# Side-chain substitutions in a minibinder against PTS transporter subunit EIIB

The target is PTS transporter subunit EIIB from Bacillales.

Target sequence: MKYEQLAKDILKNVGGKENINSVFHCITRLRFKLKDENIANTKEIEKLDGVISVIKSGGQYQVVIGNHVPDVFSAVLE

Starting binder sequence: SNLSPEEREAAIAFHQNEIRDDLNLVKKLIKQGPKKRSATSQILNAIYVHGQMLAGLDKGKFAKAHKKYKKQYEDFMAQ

Predicted structure:
């Protein structure tokens, strides 16, 4: 339950599902391939409780979550 | 179960890039002070795990780095 709102806020601020080509996760990070990274509101995402940082690297928009990334990822897939 | 040489090199590069970015993030988090201690510990743990993966992929090349990252995490947690 507590990760559903974080997932919704991240999805909103990356430009919604329409702007997402794919999403994966690793140890601490959600990894989005976005259609247009300029749509993403990085400053708002970095302010979210539960987001450590945003890294843009390797053609991926990466949201650093930490240890709870699998729970946030599952909520994003909903 | 066995990686091709190309898959092994890609996995090594992946973990090295993760560590580079995570080390830079740790520096930024430390500058933000004790309020970021929980975040800092989680990223240091990720660096240690990536180092462990590298040592599993090529022990001779990465065992020293893995030991360093493990100690870095353990020392931080002992504070």
């Amino acid at each position: 339950m507590k990760y559903e709102q974080l997932a919704k806020d991240i999805l909103k601020n990356v430009g919604g599902k329409e702007n997402i080509n794919s999403v994966f996760h690793c140890i601490t990070r959600l990894r989005f391939k976005l259609k247009d990274e300029n749509i993403a509101n990085t400053k708002e995402i970095e302010k979210l409780d539960g987001v450590i940082s945003v890294i843009k690297s390797g053609g991926q928009y990466q949201v650093v979550i930490g240890n709870h990334v699998p729970d946030v990822f599952s909520a994003v897939l909903e | 179960s066995n990686l091709s040489p190309e898959e092994r090199e890609a996995a090594i590069a992946f973990h090295q890039n993760e560590i580079r970015d995570d080390l830079n993030l740790v520096k930024k988090l430390i500058k933000q002070g004790p309020k970021k201690r929980s975040a800092t510990s989680q990223i240091l743990n990720a660096i240690y795990v990536h180092g462990q993966m590298l040592a599993g992929l090529d022990k001779g090349k990465f065992a020293k780095a893995h030991k360093k990252y493990k100690k870095q995490y353990e020392d931080f947690m002992a504070q």

All structures and binding outcomes here are computed predictions, with no measured affinities behind them.

Design 1. The substitutions E18F/S38E/N45Y are made together in the starting binder, the first incumbent. Binder E18, in helix 1, forms salt bridges with target R29 and R31 and a backbone hydrogen bond to R29, while S38 and N45, in helix 2, have no lasting contact with the target. The E18F/S38E/N45Y variant is predicted to bind the target far worse, and the incumbent stays. The modelled complex is too uncertain for new contacts to be read from it. Replacing a carboxylate beside the arginines with a nonpolar ring is a plausible cause, but the effect cannot be separated from that of the other substitutions.

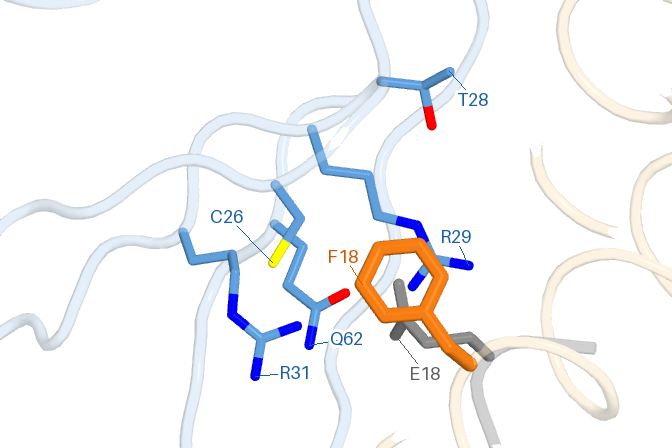
The binder's E18F substitution, with the old side chain in gray, the new one in orange, and target C26, T28, R29, R31 and Q62 in blue. Throughout, dashed lines are the polar contacts of just the one model drawn; the text counts only contacts that most of the models share.

Design 2. E18K alone reverses the charge of the binder glutamate that pairs with target R29 and R31. Grafting E18K onto the incumbent greatly loosens its predicted grip on the target, and the substitution is dropped. No reliable bound arrangement emerges. The likely reason is electrostatic: lysine cannot accept hydrogen bonds from arginine through its charged tip, and it brings a positive charge to a patch that is already positive.

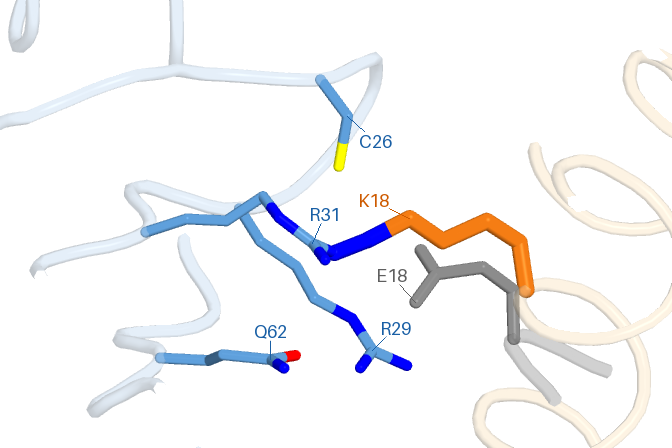
Binder substitution E18K, shown with target C26, R29, R31 and Q62.

Design 3. Q42Y alters helix 2, where binder Q42 lies against target N67 and hydrogen-bonds to the backbone of that loop residue. The Q42Y variant is expected to bind much less strongly and is set aside. Its position on the target is unresolved. A hydrogen bond to a backbone group depends on distance and angle, and the rigid ring of tyrosine probably cannot put a polar group where the flexible glutamine places its amide.

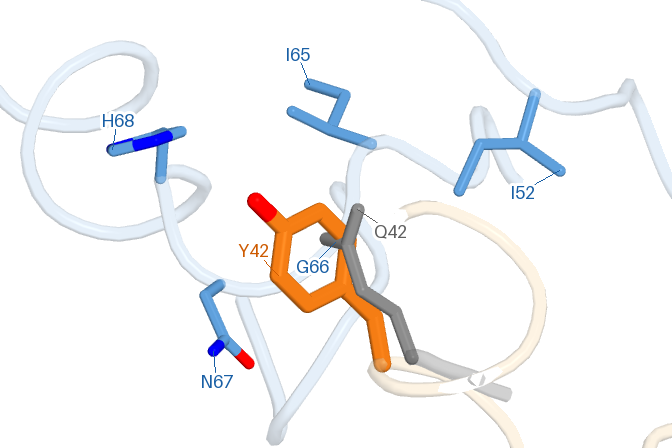
Binder substitution Q42Y, shown with target I52, I65, G66, N67 and H68.

Design 4. L25H replaces a leucine in binder helix 1 that rests on S53 and V64, both in strands of the target. L25H leaves the design a far weaker binder in the prediction, so the incumbent is retained. The model gives no dependable contacts for the histidine. A flat, polar imidazole is presumably a poor substitute for a branched hydrocarbon against valine, and burying its nitrogens without partners would carry a cost.

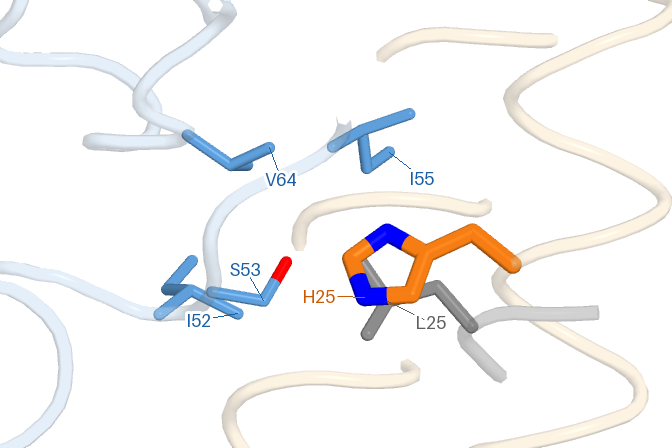
Binder substitution L25H, shown with target I52, S53, I55 and V64.

Design 5. E6K/E18F/K59P combines the replacement of binder E18, the partner of target R29 and R31, with changes at E6 in helix 1 and K59 in helix 3, neither of which holds a steady contact with the target. This variant is computed to bind the target far worse and is not kept. The binder again has no well-defined placement. E18F is common to this design and design 1, which casts suspicion on it, although it is not tested alone and a proline could also disturb helix 3.

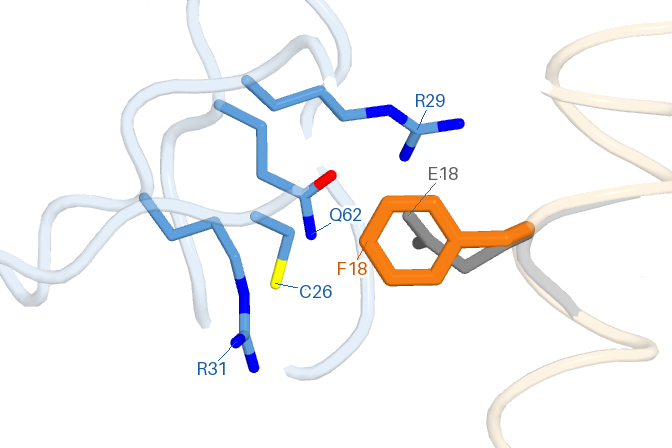
Binder substitution E18F, shown with target C26, R29, R31 and Q62.

Design 6. F14L/R20N/A46Y changes both of the binder helices that face the target. Binder F14 lies against target C26 and R31, R20 only grazes target S57, and A46 sits at the edge of contact with target I27 and T28. Grafting the three substitutions onto the incumbent sharply loosens its modelled grip, and none is carried forward. The resulting complex is not trustworthy enough to inspect. Tyrosine may be too large for the space between binder position 46 and the target loop, or leucine may cover less than the phenyl ring does, but this design cannot apportion the loss.

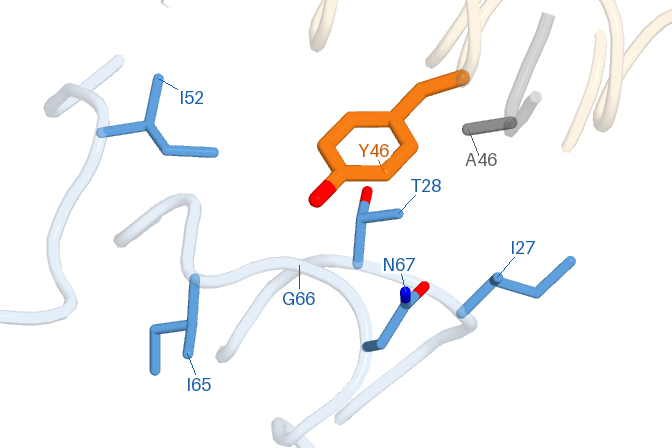
Binder substitution A46Y, shown with target I27, T28, I52, I65, G66 and N67.

Design 7. L25E puts an acid in place of the binder leucine that contacts target S53 and V64. The L25E variant is predicted to bind much less strongly, and the starting binder remains the incumbent. No convincing docked structure is found. Although the target offers arginines elsewhere on this face, the immediate partners of binder position 25 are uncharged. A carboxylate there would probably give up its water without gaining a counter-charge, while also sacrificing the nonpolar contact of leucine.

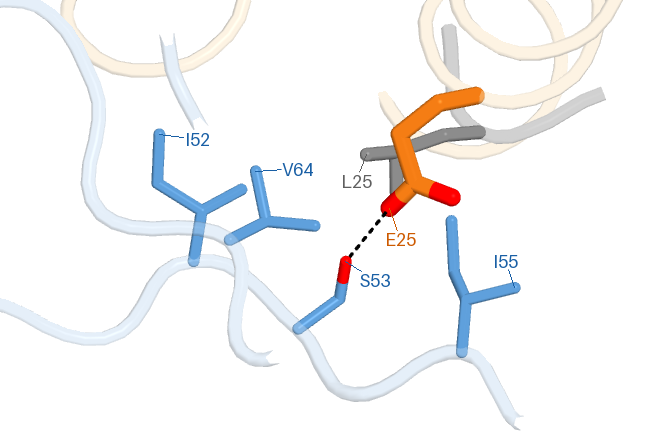
Binder substitution L25E, shown with target I52, S53, I55 and V64.

Design 8. E18W exchanges the binder glutamate that bridges target R29 and R31 for tryptophan. E18W leaves the design a much weaker binder by computation and is discarded. The model cannot settle on a binding arrangement. Aromatic rings can stack against arginine, but there is no sign of such compensation here. The indole is probably too bulky, and it lacks the oxygen atoms that accept hydrogen bonds from the guanidinium groups.

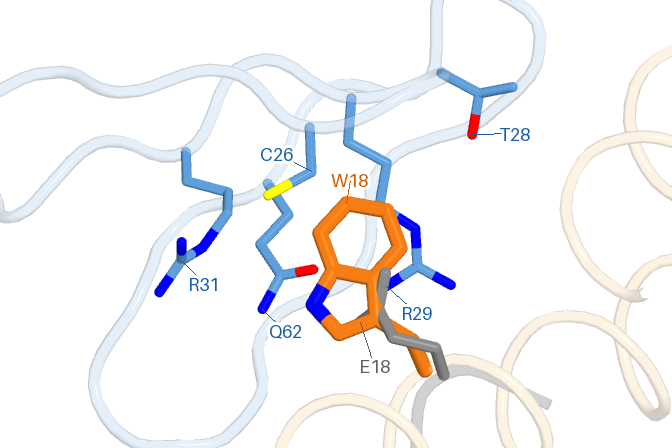
Binder substitution E18W, shown with target C26, T28, R29, R31 and Q62.

Design 9. E18D shortens the same binder side chain, the one paired with target R29 and R31, by a methylene group. The E18D variant is predicted to bind the target better and becomes the incumbent. D18 keeps the salt bridges to both arginines and the backbone hydrogen bond to R29. Because the contacts are unchanged, they do not explain the gain. One possibility is that the shorter side chain gives up less freedom of movement on binding.

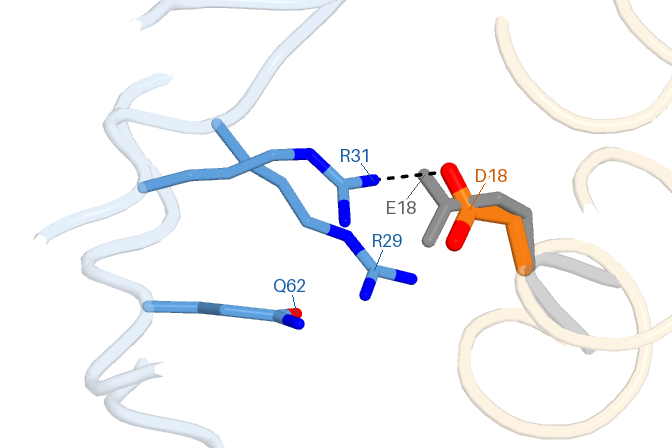
Binder substitution E18D, shown with target R29, R31 and Q62.

Design 10. L25F is made in the incumbent carrying D18, replacing the binder leucine that sits on target S53 and V64 with a larger nonpolar residue. Grafting L25F onto the incumbent is expected to loosen its grip severely, and leucine is retained. The bound geometry becomes uncertain. Since histidine, glutamate and phenylalanine all fare badly here, the site appears to select for shape as well as nonpolar character. A rigid ring may hold the helix away from the strands that the branched leucine fits against.

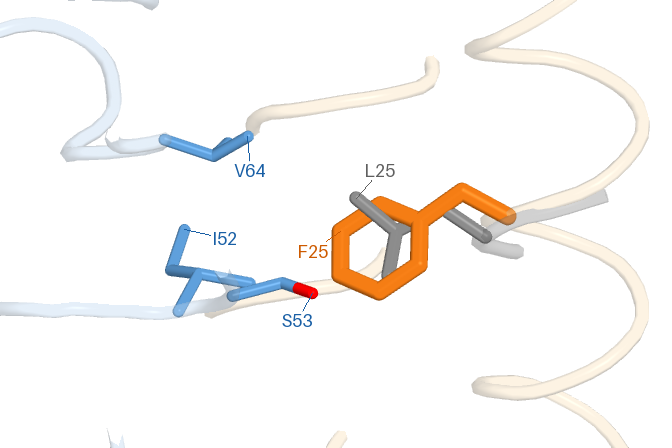
Binder substitution L25F, shown with target I52, S53 and V64.

Design 11. N17T changes a residue of binder helix 1 that makes no persistent contact with the target. The N17T variant is predicted to bind about as strongly, so the incumbent is unchanged. T17 brushes target S57, while binder D21, one helical turn away, loses its salt bridge with target R29. The new contact is marginal, and the contacts alone do not show why losing the salt bridge costs so little.

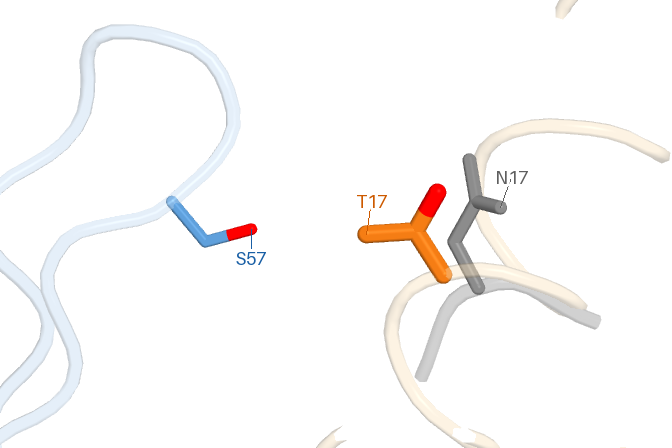
Binder substitution N17T, shown with target S57.

Design 12. F14M replaces the binder's aromatic ring that lies on target C26 and R31 with a flexible thioether chain. F14M leaves the design a weaker binder in the model and is not adopted. M14 holds no stable contact with the target. The likely explanation is that methionine gives up the packing of the ring and supplies no interaction in return, so nonpolar character alone seems insufficient at this position.

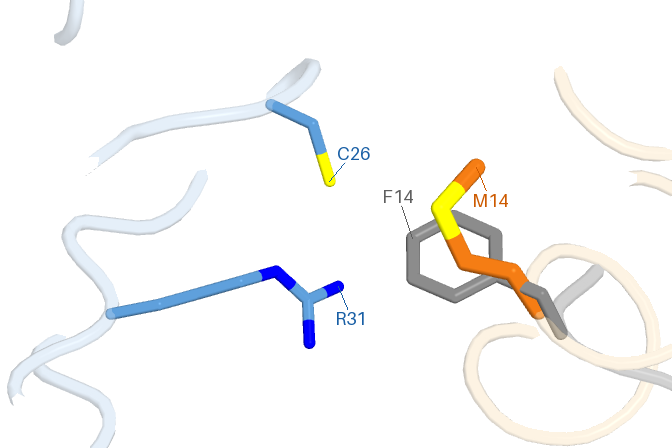
Binder substitution F14M, shown with target C26 and R31.

Design 13. N17T/D18Q/D21E alters three neighbouring positions on binder helix 1. In the incumbent, N17 has no regular target partner, D18 forms salt bridges with target R29 and R31 and a backbone hydrogen bond to R29, and D21 pairs with target R29 while lying against I55. The N17T/D18Q/D21E variant is computed to bind the target better, and all three substitutions pass into the new incumbent. T17 lightly touches target S57, and Q18 hydrogen-bonds to R29 and R31 in place of the salt bridges. E21 keeps the contacts with R29 and I55 and adds a hydrogen bond to S57, plausibly through its longer reach. N17T alone makes little difference in design 11, which points toward the other substitutions or the combination, but neither D18Q nor D21E is isolated. Binder position 18 evidently can do without a negative charge in this setting, perhaps because an amide still accepts hydrogen bonds from arginine.

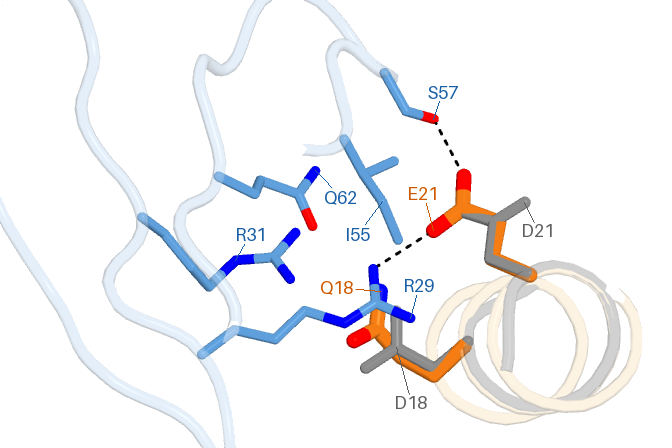
Binder substitutions D21E and D18Q, shown with target R29, R31, I55, S57 and Q62.

Design 14. F14R/L29F/A46Q is built on this new incumbent. Binder F14 contacts target C26 and R31, binder L29 rests on target I52, and binder A46 makes only glancing contact with target I27 and T28. Grafting these substitutions onto the incumbent greatly loosens its predicted grip, and they are rejected. No credible complex is obtained. Binder R14 could repel target R31, and the larger residues at binder positions 29 and 46 could crowd the interface. Design 6 also enlarges A46 and fares badly, but both designs change F14 too, so the cause remains open.

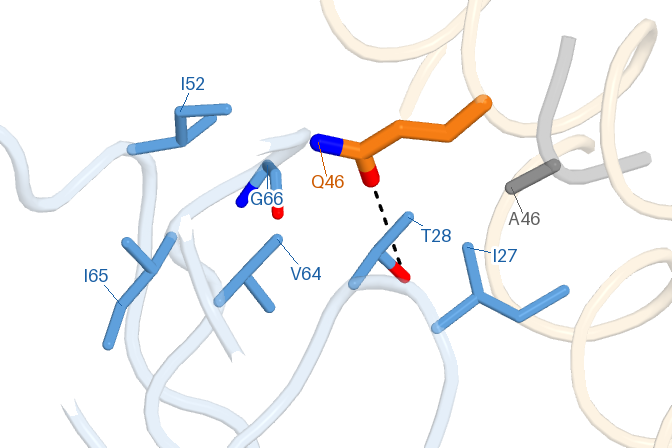
Binder substitution A46Q, shown with target I27, T28, I52, V64, I65 and G66.

Design 15. Q72M changes a residue in binder helix 3 that has no sustained contact with the target. The Q72M variant is expected to bind about as strongly, and the incumbent keeps its glutamine. M72 likewise stays clear of the target. Both side chains suit a helix and are similar in size, so an exchange away from the interface probably has little means of affecting recognition.

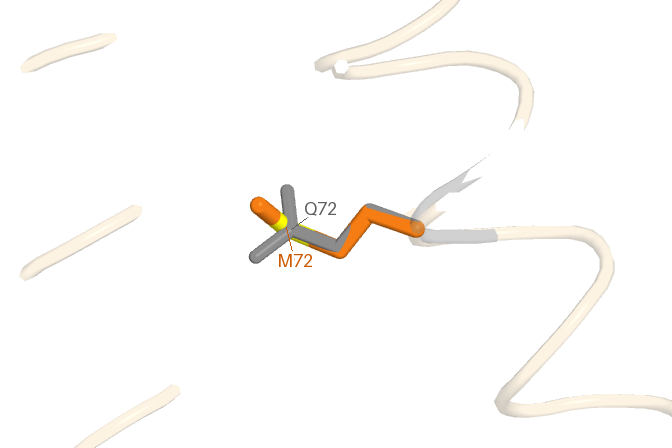
Binder substitution Q72M, with no target residue near enough to be drawn.

Design 16. F14E places a carboxylate where the binder's phenylalanine lies against target C26 and R31. F14E leaves the design a stronger binder in the prediction, and the variant becomes the incumbent. E14 gives up the packing on C26 and forms a salt bridge with R31, while binder Q18 loses its hydrogen bond to that arginine. Unlike methionine, glutamate offers something in exchange for the ring. It may be especially useful here because D18Q has removed the acid that previously paired with R31, although F14E is not tested with an acid at position 18.

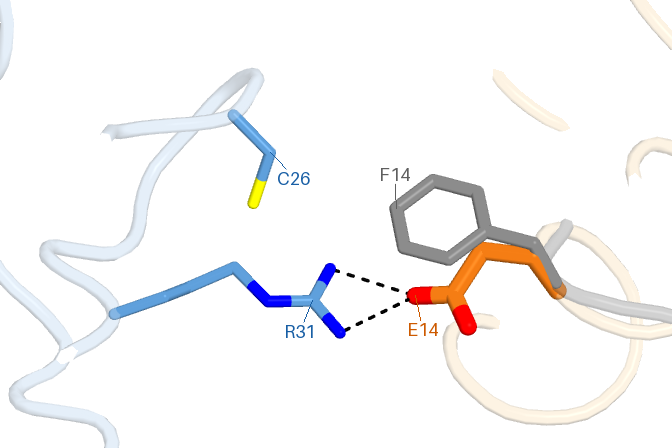
Binder substitution F14E, shown with target C26 and R31.

The best design overall is design 16, which differs from the starting binder by F14E/N17T/E18Q/D21E, all in helix 1. It is predicted to bind far better than the start, and its interface is modelled with confidence.

Final binder sequence: SNLSPEEREAAIAEHQTQIREDLNLVKKLIKQGPKKRSATSQILNAIYVHGQMLAGLDKGKFAKAHKKYKKQYEDFMAQ

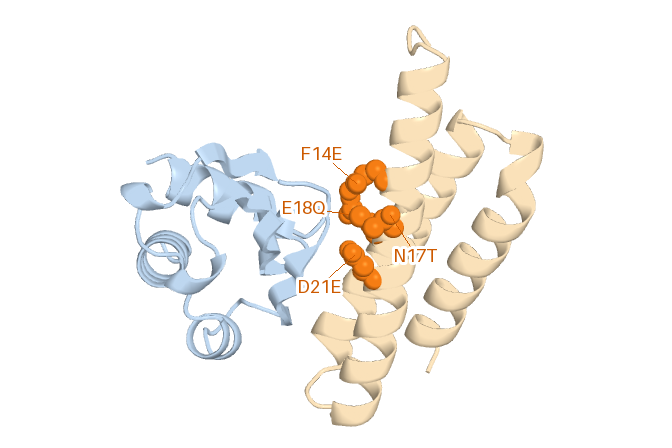
The whole final complex, with the target in pale blue, the binder in pale orange, and the side chains that differ from the start as orange spheres.

The predictions favor a binder that meets target R29 and R31 with acidic and hydrogen-bonding side chains along helix 1. Binder E14 pairs with R31, and E21 and D22 pair with R29, with E21 also reaching target I55 and S57. Binder position 18 keeps a backbone hydrogen bond to R29 and suits a modestly sized polar residue: aspartate, glutamate or, in the combination tested, glutamine. Lysine and large aromatic residues are disfavored there, as is methionine at position 14.

Beside this charged patch, the predictions favor close steric fit. Binder position 25 calls for leucine against target S53 and V64, in preference to a ring or an acid, and position 42 for glutamine rather than tyrosine at the backbone of target N67. Binder L29 and A39 cover target I52, I43 meets target T28, and V49 and H50 lie on target I27, though none of these is varied alone. Enlarging binder L29 or A46 warrants caution, on the evidence of combined substitutions only.